Review of minibinder mutations against a CutC homolog

The target is the copper homeostasis protein CutC homolog from a Saprospiraceae bacterium, possibly a single domain of it.

Target sequence: MYEYFLESCIESLDEAVISQQNGAHQLELCSRLDLDGLTPSIDLLRQILKHVDIPVKVMIRPHHNGFEYSETDSILIRHQINTFKTHNINGIVFGALKDKRLDLELISEVAKWASPLDVTIHKAIDLCEYPLEEITKLKNFPNIKYILSSGQKAEAIKGIDMLTKMKKACGHKLQLIVAGKVTQENLQYLHKKIGAEYYHGRKVVENKKVD

Starting binder sequence: DRRRRLLAALRNQLRQYRAAGDDDNARYLADFFSDVGSSSDSDSDSDSDDDDDFLDRLMRAFNF

Predicted complex (target, then binder):
């Protein structure tokens, strides 16, 4: 019996449809997953919304050159949010850094621009020096609801100790989304060890193994 | 002038996106220029502080 939700990370209409068919509970829509996900096209979102019934969240990440954003980046980010916000989506995914800390000034603005949509803070938090302190500060934003993390490791399996601490730090206000090579084979083990309610990946619903 | 530098940087960024074939970001930024340039919702721009004036117009244009 599964007591958790599965979020599939996708970059195409085919992946979105297949993920729903395979039992994903929600989608994270990106482009350029070879670069860990950038902002998708609005045209792709429109196509996906016509063909799936499960919630869709949208990555807001204009480039892959780090998470420290310039003023021109911030203007583009706001415009992207405004564009997607007019469509039937369930949230956005964002993260920003300043040195080895979350850029809470920019994140505060992004949360305001996205309101009333839910905001997921993505794996940029795994680059923070004190990620548990960052999680505590994020509780102060009403529409920041999710933290996506691999526990400061390349794989969730290797990050279990930090993911467990992050889950506790999230408390009732935030939901931890466990990422980093999460598969059907390791999902129950990760859930037993971490206790998070959300699990994320490109292969989190891929059913290639036995019954 | 901070406003002029920002507009020049945004125009340069659009040029870079087009040259790199980054069609999605080029479209987003071109749409931004079209929205800002063609907006006539407020024709008052008598604010004398250039540092905040551009950002104020952006905030007003997208808060409706």
């Amino acid at each position: 019996m599964y007591e958790y939700f599965l979020e599939s990370c996708i970059e195409s209409l085919d992946e979105a449809v297949i993920s729903q068919q395979n039992g994903a509970h929600q989608l994270e829509l990106c482009s350029r997953l070879d670069l860990d996900g950038l902002t998708p096209s609005i045209d792709l979102l429109r196509q996906i919304l016509k063909h799936v019934d499960i919630p869709v969240k949208v990555m807001i990440r204009p480039h892959h050159n780090g998470f420290e954003y310039s003023e021109t980046d911030s203007i583009l980010i706001r415009h992207q949010i405004n564009t997607f916000k007019t469509h039937n989506i369930n949230g956005i995914v964002f993260g920003a850094l300043k040195d080895k800390r979350l850029d809470l000034e920019l994140i505060s603005e992004v949360a305001k621009w996205a309101s009333p949509l839910d905001v997921t803070i993505h794996k940029a938090i795994d680059l923070c020096e004190y990620p548990l302190e960052e999680i505590t500060k994020l509780k102060n934003f009403p529409n920041i609801k999710y933290i996506l993390s691999s526990g400061q490791k390349a794989e969730a399996i290797k990050g279990i100790d930090m993911l467990t601490k992050m889950k506790k730090a999230c408390g009732h206000k935030l939901q931890l989304i466990v990422a980093g090579k999460v598969t059907q084979e390791n999902l129950q083990y990760l859930h037993k060890k971490i206790g998070a309610e959300y699990y994320h990946g490109r292969k989190v619903v891929e059913n290639k193994k036995v019954d | 002038d901070r406003r002029r530098r920002l507009l020049a940087a945004l125009r340069n960024q659009l040029r870079q996106y087009r040259a790199a074939g980054d069609d999605d970001n080029a479209r987003y930024l071109a749409d931004f220029f079209s929205d800002v340039g063609s907006s006539s919702d407020s024709d008052s721009d008598s604010d004398s502080d250039d540092d905040d004036d551009f950002l104020d117009r952006l905030m007003r244009a997208f808060n409706f």

All structures and binding outcomes described here are computed predictions, not measurements.

Design 1. The mutation is Gln13 to Arg in the binder's first helix. The starting binder has no reliable placement on the target, so Gln13 has no known partner. The design ranks lower. Its placement is equally uncertain, leaving no contacts to explain the result.

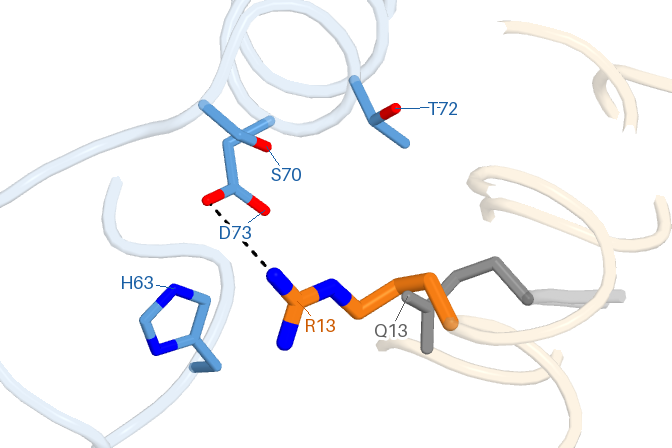
Gln13 to Arg near target Thr72 and Asp73, with the old side chain gray, the new one orange and target residues blue. These views use one predicted model apiece and draw its polar contacts as dashes; the text goes by what most predictions agree on, which may be fewer bonds.

Design 2. Asp24 goes to Glu and Leu29 to Val, both in the binder's second helix and both without dependable contacts. The pair is predicted to be harmful. The binder still does not settle on the target, and the effects cannot be separated.

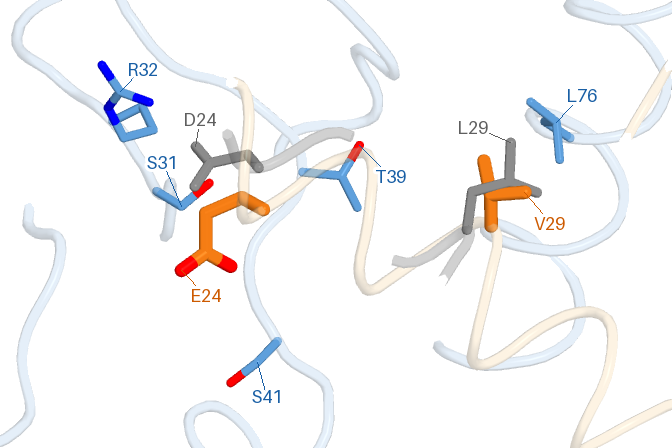
Asp24 to Glu and Leu29 to Val near target Ser31, Thr39, Ser41 and Leu76, with the old binder overlaid on the new pose.

Design 3. Tyr28 goes to Glu in the binder's second helix, and Phe54 to Leu in its last. Neither old residue has an established partner. This design comes out behind in the prediction. Two aromatic rings are gone, but with the placement still uncertain, contacts offer no explanation.

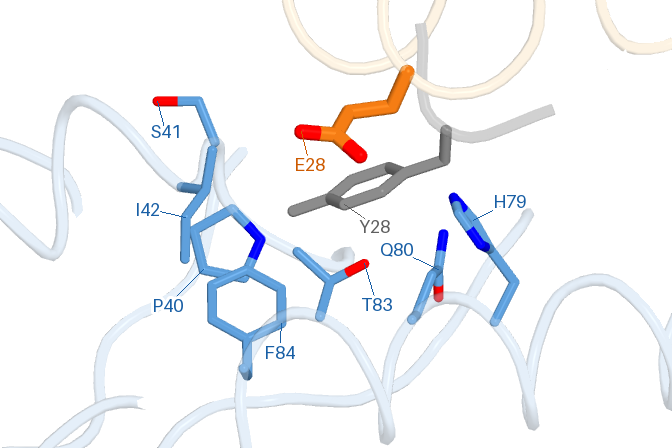
Tyr28 to Glu near target His79, Gln80, Thr83 and Phe84.

Design 4. Binder Tyr28, which has no dependable contacts, goes to Trp. The modelled interface improves, and this design becomes the baseline. The binder now has a defined position, with Trp28 against target Thr39, Leu76, His79, Gln80, Thr83 and Phe84. The broad indole ring probably anchors it by filling the space between a target loop and helix.

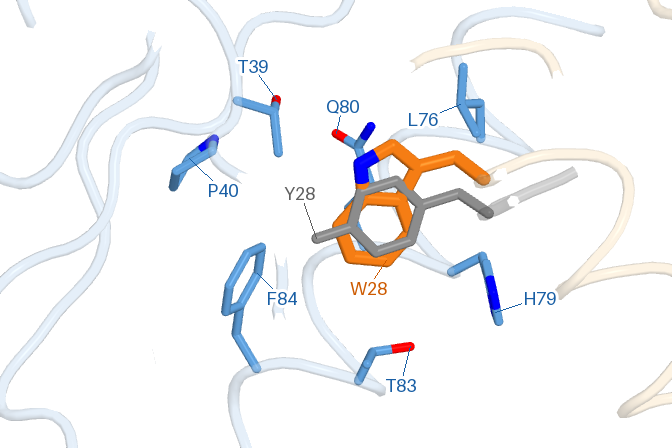
Tyr28 to Trp among target Thr39, Leu76, His79, Gln80, Thr83 and Phe84.

Design 5. Phe62 goes to Ile in the binder's last helix. Phe62 lies against target Ile75 and Arg78, and its backbone hydrogen-bonds to Arg78. The design ranks higher and is carried forward. Ile62 keeps the Ile75 contact and the hydrogen bond but no longer leans on Arg78, while binder Arg2 loses a salt bridge to target Glu71. A smaller hydrophobic residue may fit more easily, though the contacts alone do not explain the gain.

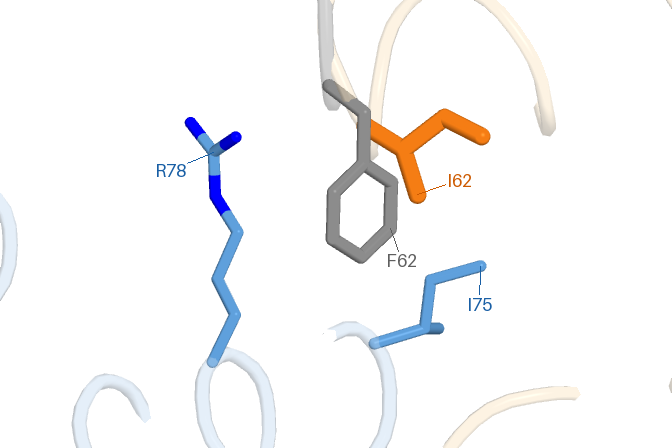
Phe62 to Ile beside target Ile75 and Arg78.

Design 6. Binder Ile62 goes to Leu and Asn63 to Gln. Ile62 contacts target Ile75 and Arg78, the latter through its own backbone, and Asn63 grazes Arg78. Predicted binding is essentially unchanged, so the baseline stays. The new residues make the same contacts, and binder Asn25 now meets target Leu76. Both mutations preserve the side chain's chemistry, which probably explains the tolerance.

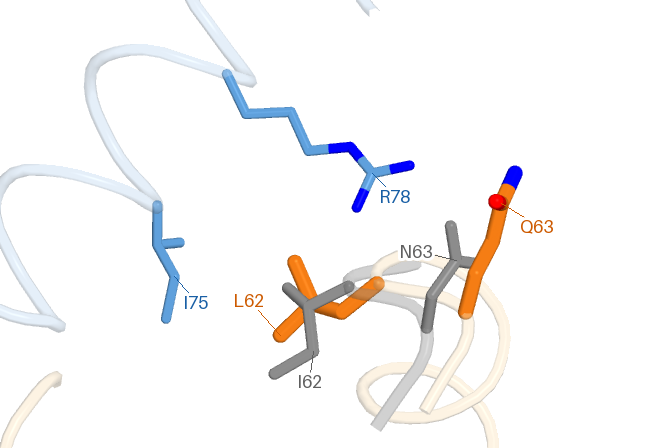
Ile62 to Leu and Asn63 to Gln beside target Ile75 and Arg78.

Design 7. Binder Asn25, which hydrogen-bonds to the backbone of target Pro62, goes to Leu. Binder Asn63, at the edge of target Arg78, goes to Arg. The modelled interface deteriorates sharply. Leu25 rests on Pro62, and the backbone of Arg63 hydrogen-bonds to Arg78. Elsewhere, binder Arg2 and Asp22 form salt bridges with target Glu71 and Arg32, and binder Tyr17 bonds to the Pro62 backbone. These additions do not explain the decline, but repulsion between Arg63 and Arg78 might.

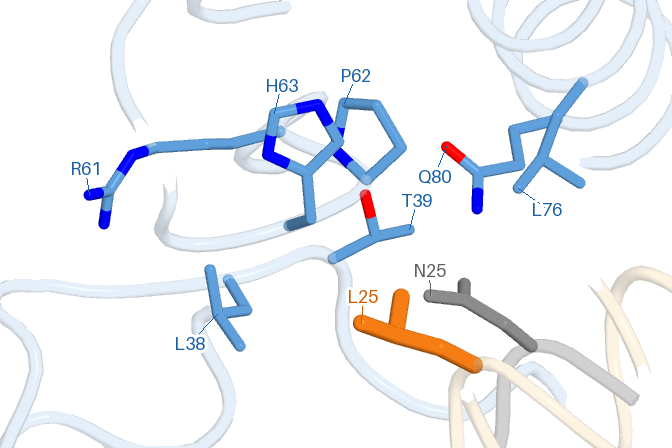
Asn25 to Leu near target Leu38, Thr39, Pro62 and Leu76.

Design 8. Binder Asn25, bonded to the backbone of target Pro62, goes to Leu, and Ala61, which only brushes target Arg78, goes to Trp. The pair is predicted to be helpful and joins the baseline. Leu25 sits against Pro62, while Trp61 spreads over target Ile75, Arg78 and His79. Binder Tyr17 and Trp28 gain hydrogen bonds to the backbones of target Pro62 and Pro40, and binder Asp22 pairs with target Arg32. The added nonpolar coverage probably helps, although neither mutation is tested alone. Leu25 is evidently tolerable, which casts further suspicion on Arg63 in design 7.

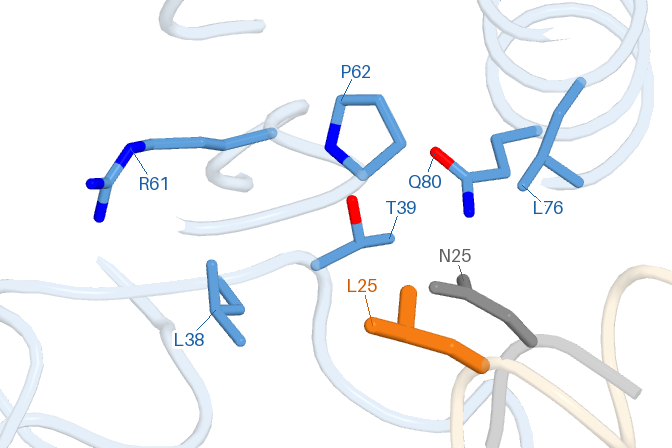
Asn25 to Leu near target Thr39, Arg61, Pro62 and Leu76.

Design 9. Binder Asp24, in faint contact with target Ser31 and Ser41, goes to Asn. The terminal Phe64, which skims target Arg78, goes to Gln. Predicted binding is improved, making this the baseline. Asn24 lies against Ser41 and hydrogen-bonds to the backbone of target Thr39, and the backbone of Gln64 bonds to Arg78. Unlike a charged Asp, Asn can donate a hydrogen bond, which may suit this loop, but either mutation could account for the gain.

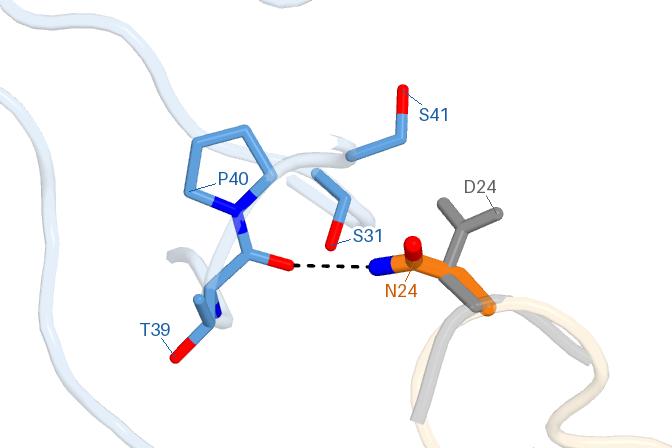
Asp24 to Asn beside target Ser31, Thr39, Pro40 and Ser41.

Design 10. Leu10 goes to Phe in the binder's first helix, where Leu10 nestles against target Thr72 and Ile75. The design ranks far lower. Phe10 touches the same residues, so the ring finds no new partner and may be too bulky or rigid for this spot.

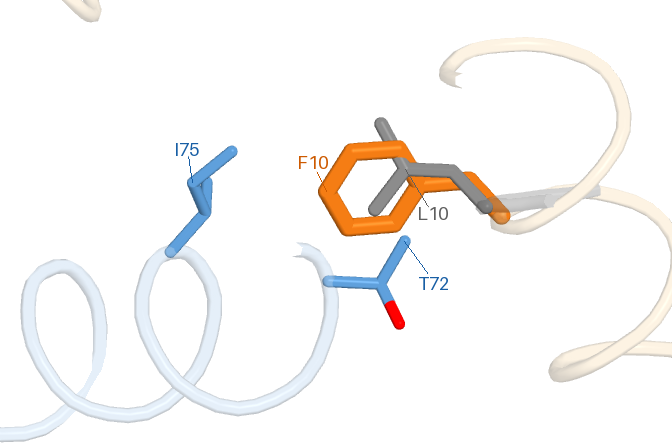
Leu10 to Phe against target Thr72 and Ile75.

Design 11. Binder Ala9, which grazes target Thr72, goes to Glu, and Arg60, which has no lasting target contact, goes to Gln. Predicted binding is reduced. Glu9 still only grazes Thr72, and Gln60 has no steady partner. The added negative charge may be unfavorable, but the contacts show no clear cause.

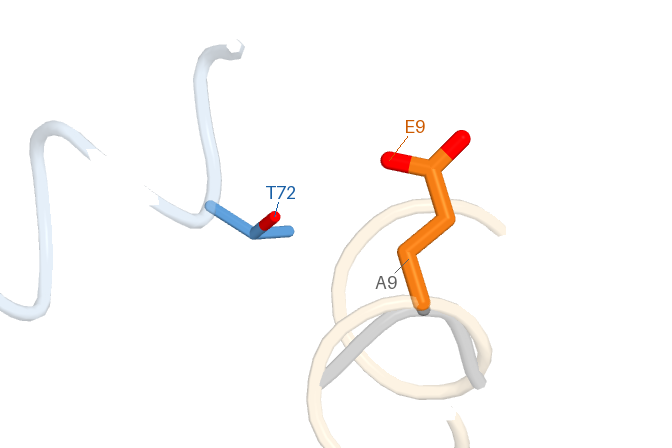
Ala9 to Glu beside target Thr72.

Design 12. Binder Leu10, lying against target Thr72 and Ile75, goes to Phe, and Gln13, just touching Thr72, goes to Arg. The design comes out behind in the prediction. Phe10 keeps the old contacts, and Arg13 forms a salt bridge with target Asp73. The loss is smaller than with Phe10 alone, so the bridge may partly compensate for the ring.

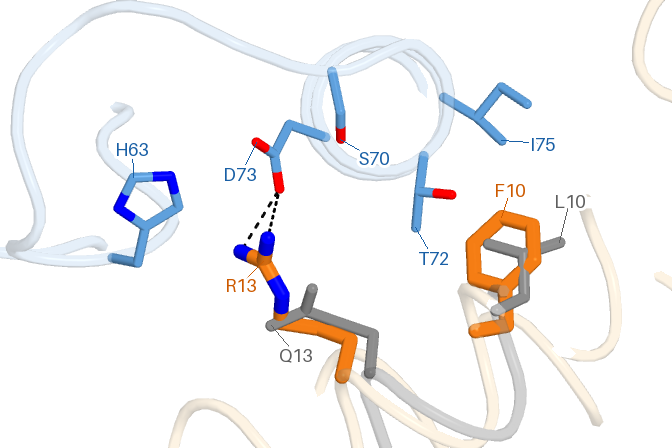
Leu10 to Phe and Gln13 to Arg near target Thr72, Asp73 and Ile75.

Design 13. Binder Ala9 goes to Glu and Leu10 to Phe. Ala9 brushes target Thr72, while Leu10 meets both Thr72 and Ile75. The combination is predicted to be very harmful. Glu9 now presses on Thr72, Phe10 retains the old partners, and binder Tyr17 loses contact with target Leu76. Two enlarged neighbors may nudge the first helix out of position.

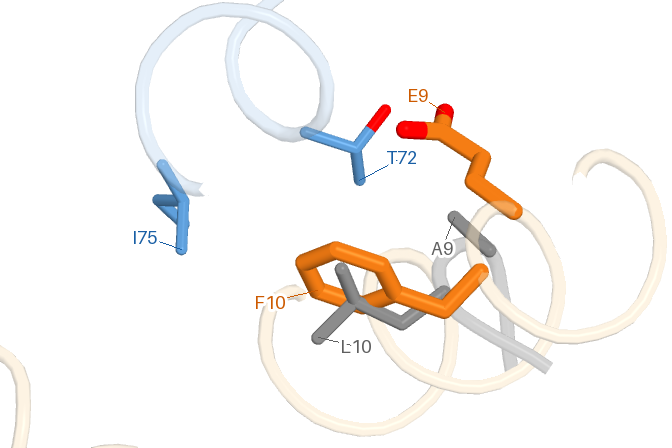
Ala9 to Glu and Leu10 to Phe against target Thr72 and Ile75.

Design 14. Binder Leu10, in contact with target Thr72 and Ile75, goes to Phe, along with Ser40 to Asp in a binder loop that has no steady contact there. The modelled interface deteriorates. Phe10 has the same partners and Asp40 finds none. The ring is the likely cause, though the contacts do not show why the loss is milder than in design 10.

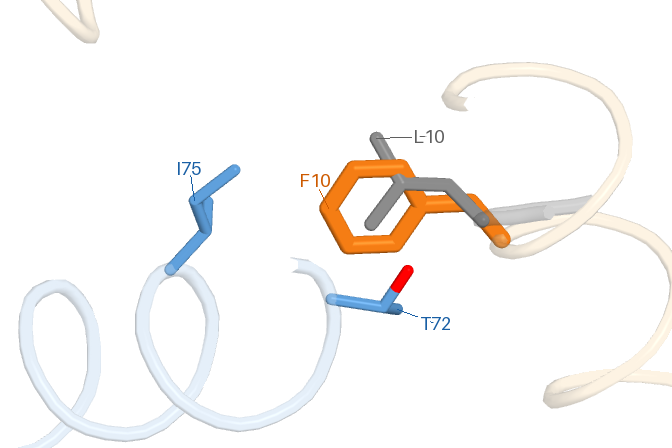
Leu10 to Phe beside target Thr72 and Ile75.

Design 15. Binder Ala9, at the fringe of target Thr72, goes to Glu on its own. The design ranks lower. Glu9 remains at that fringe with no salt bridge. An unpaired carboxylate may be unwelcome near the target's acidic Glu71 and Asp73, and could also explain design 11.

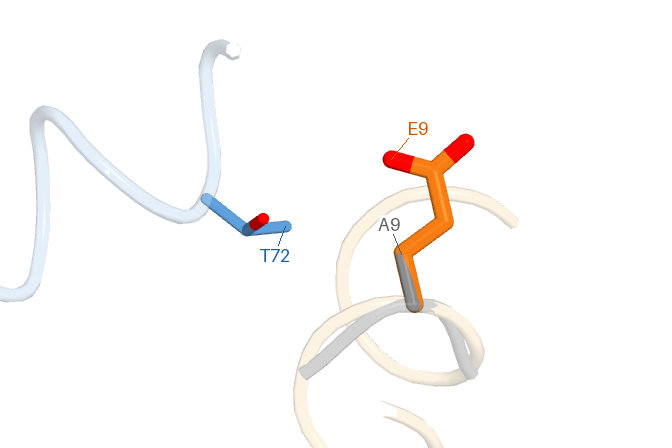
Ala9 to Glu next to target Thr72.

Design 16. Binder Ala9, lightly touching target Thr72, goes to Glu, and Asp56, without a regular partner in the last helix, goes to Arg. Predicted binding is reduced. Glu9 stays marginal, Arg56 makes no lasting contact, and binder Tyr17 comes away from target Leu76. A positive charge added elsewhere does not appear to offset Glu9.

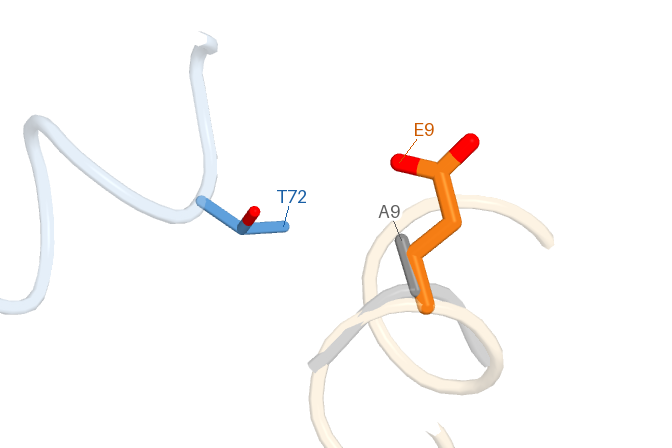
Ala9 to Glu near target Thr72.

Design 17. Binder Gln13, which skims target Thr72, goes to Arg, and Ser34, with no steady contact from the second helix, goes to Glu. The pair is predicted to be harmless but no better, and the baseline stays. Arg13 lies along Thr72 and forms a salt bridge with target Asp73, while Glu34 finds no partner. Water may weaken a bridge at the rim, or Glu34 may cancel a gain.

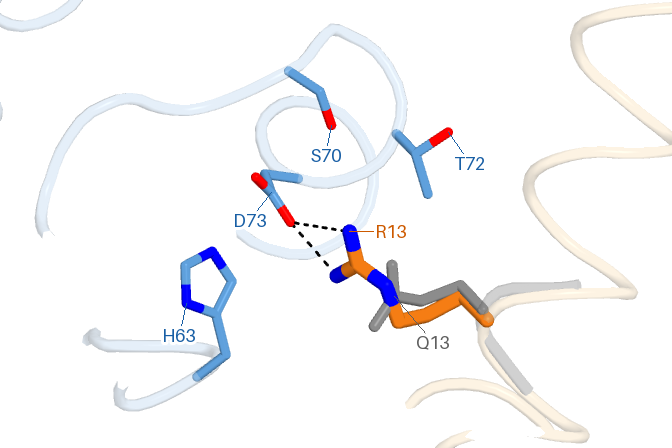
Gln13 to Arg near target Thr72 and Asp73.

The best is design 9, which ranks far higher than the start and has a confidently predicted interface. It carries Asp24 to Asn, Asn25 to Leu, Tyr28 to Trp, Ala61 to Trp, Phe62 to Ile and Phe64 to Gln.

Final binder sequence: DRRRRLLAALRNQLRQYRAAGDDNLARWLADFFSDVGSSSDSDSDSDSDDDDDFLDRLMRWINQ

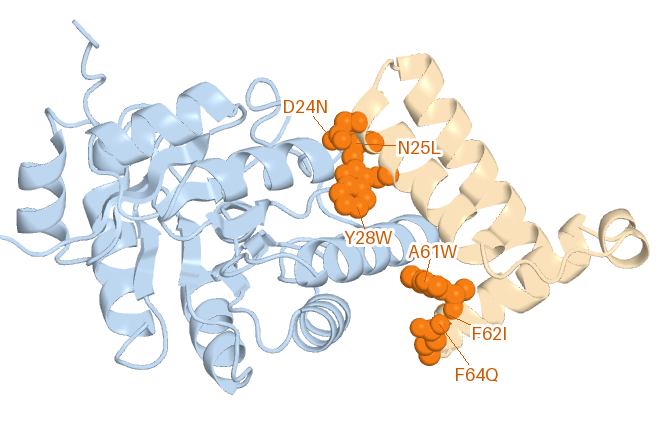
The final complex, with the target pale blue, the binder pale orange and side chains that differ from the start as orange spheres.

The predictions favor nonpolar coverage of the target's helical stretch from Glu71 to Phe84, anchored by binder Trp28 between target Thr39, Ile42, His79, Gln80, Thr83 and Phe84. Binder Leu6, Leu10, Phe32, Trp61 and Ile62 gather around target Ile75. Aromatic rings at 32 and 61 also reach target His79, whereas positions 10 and 62 do better with branched aliphatic side chains than with Phe.

Around this core, the favored design places binder Leu25 on target Pro62 and binder Tyr17 on target Leu76. Binder Tyr17, Asn24 and Trp28 hydrogen-bond to the target's loop backbone, binder Arg2 and Asp22 pair with target Glu71 and Arg32, and the binder's backbone at 62 and 64 bonds to target Arg78. The predictions argue against Phe at binder position 10, Glu at 9 and, less certainly, Arg at 63, and an extra salt bridge to target Asp73 does not guarantee a better design.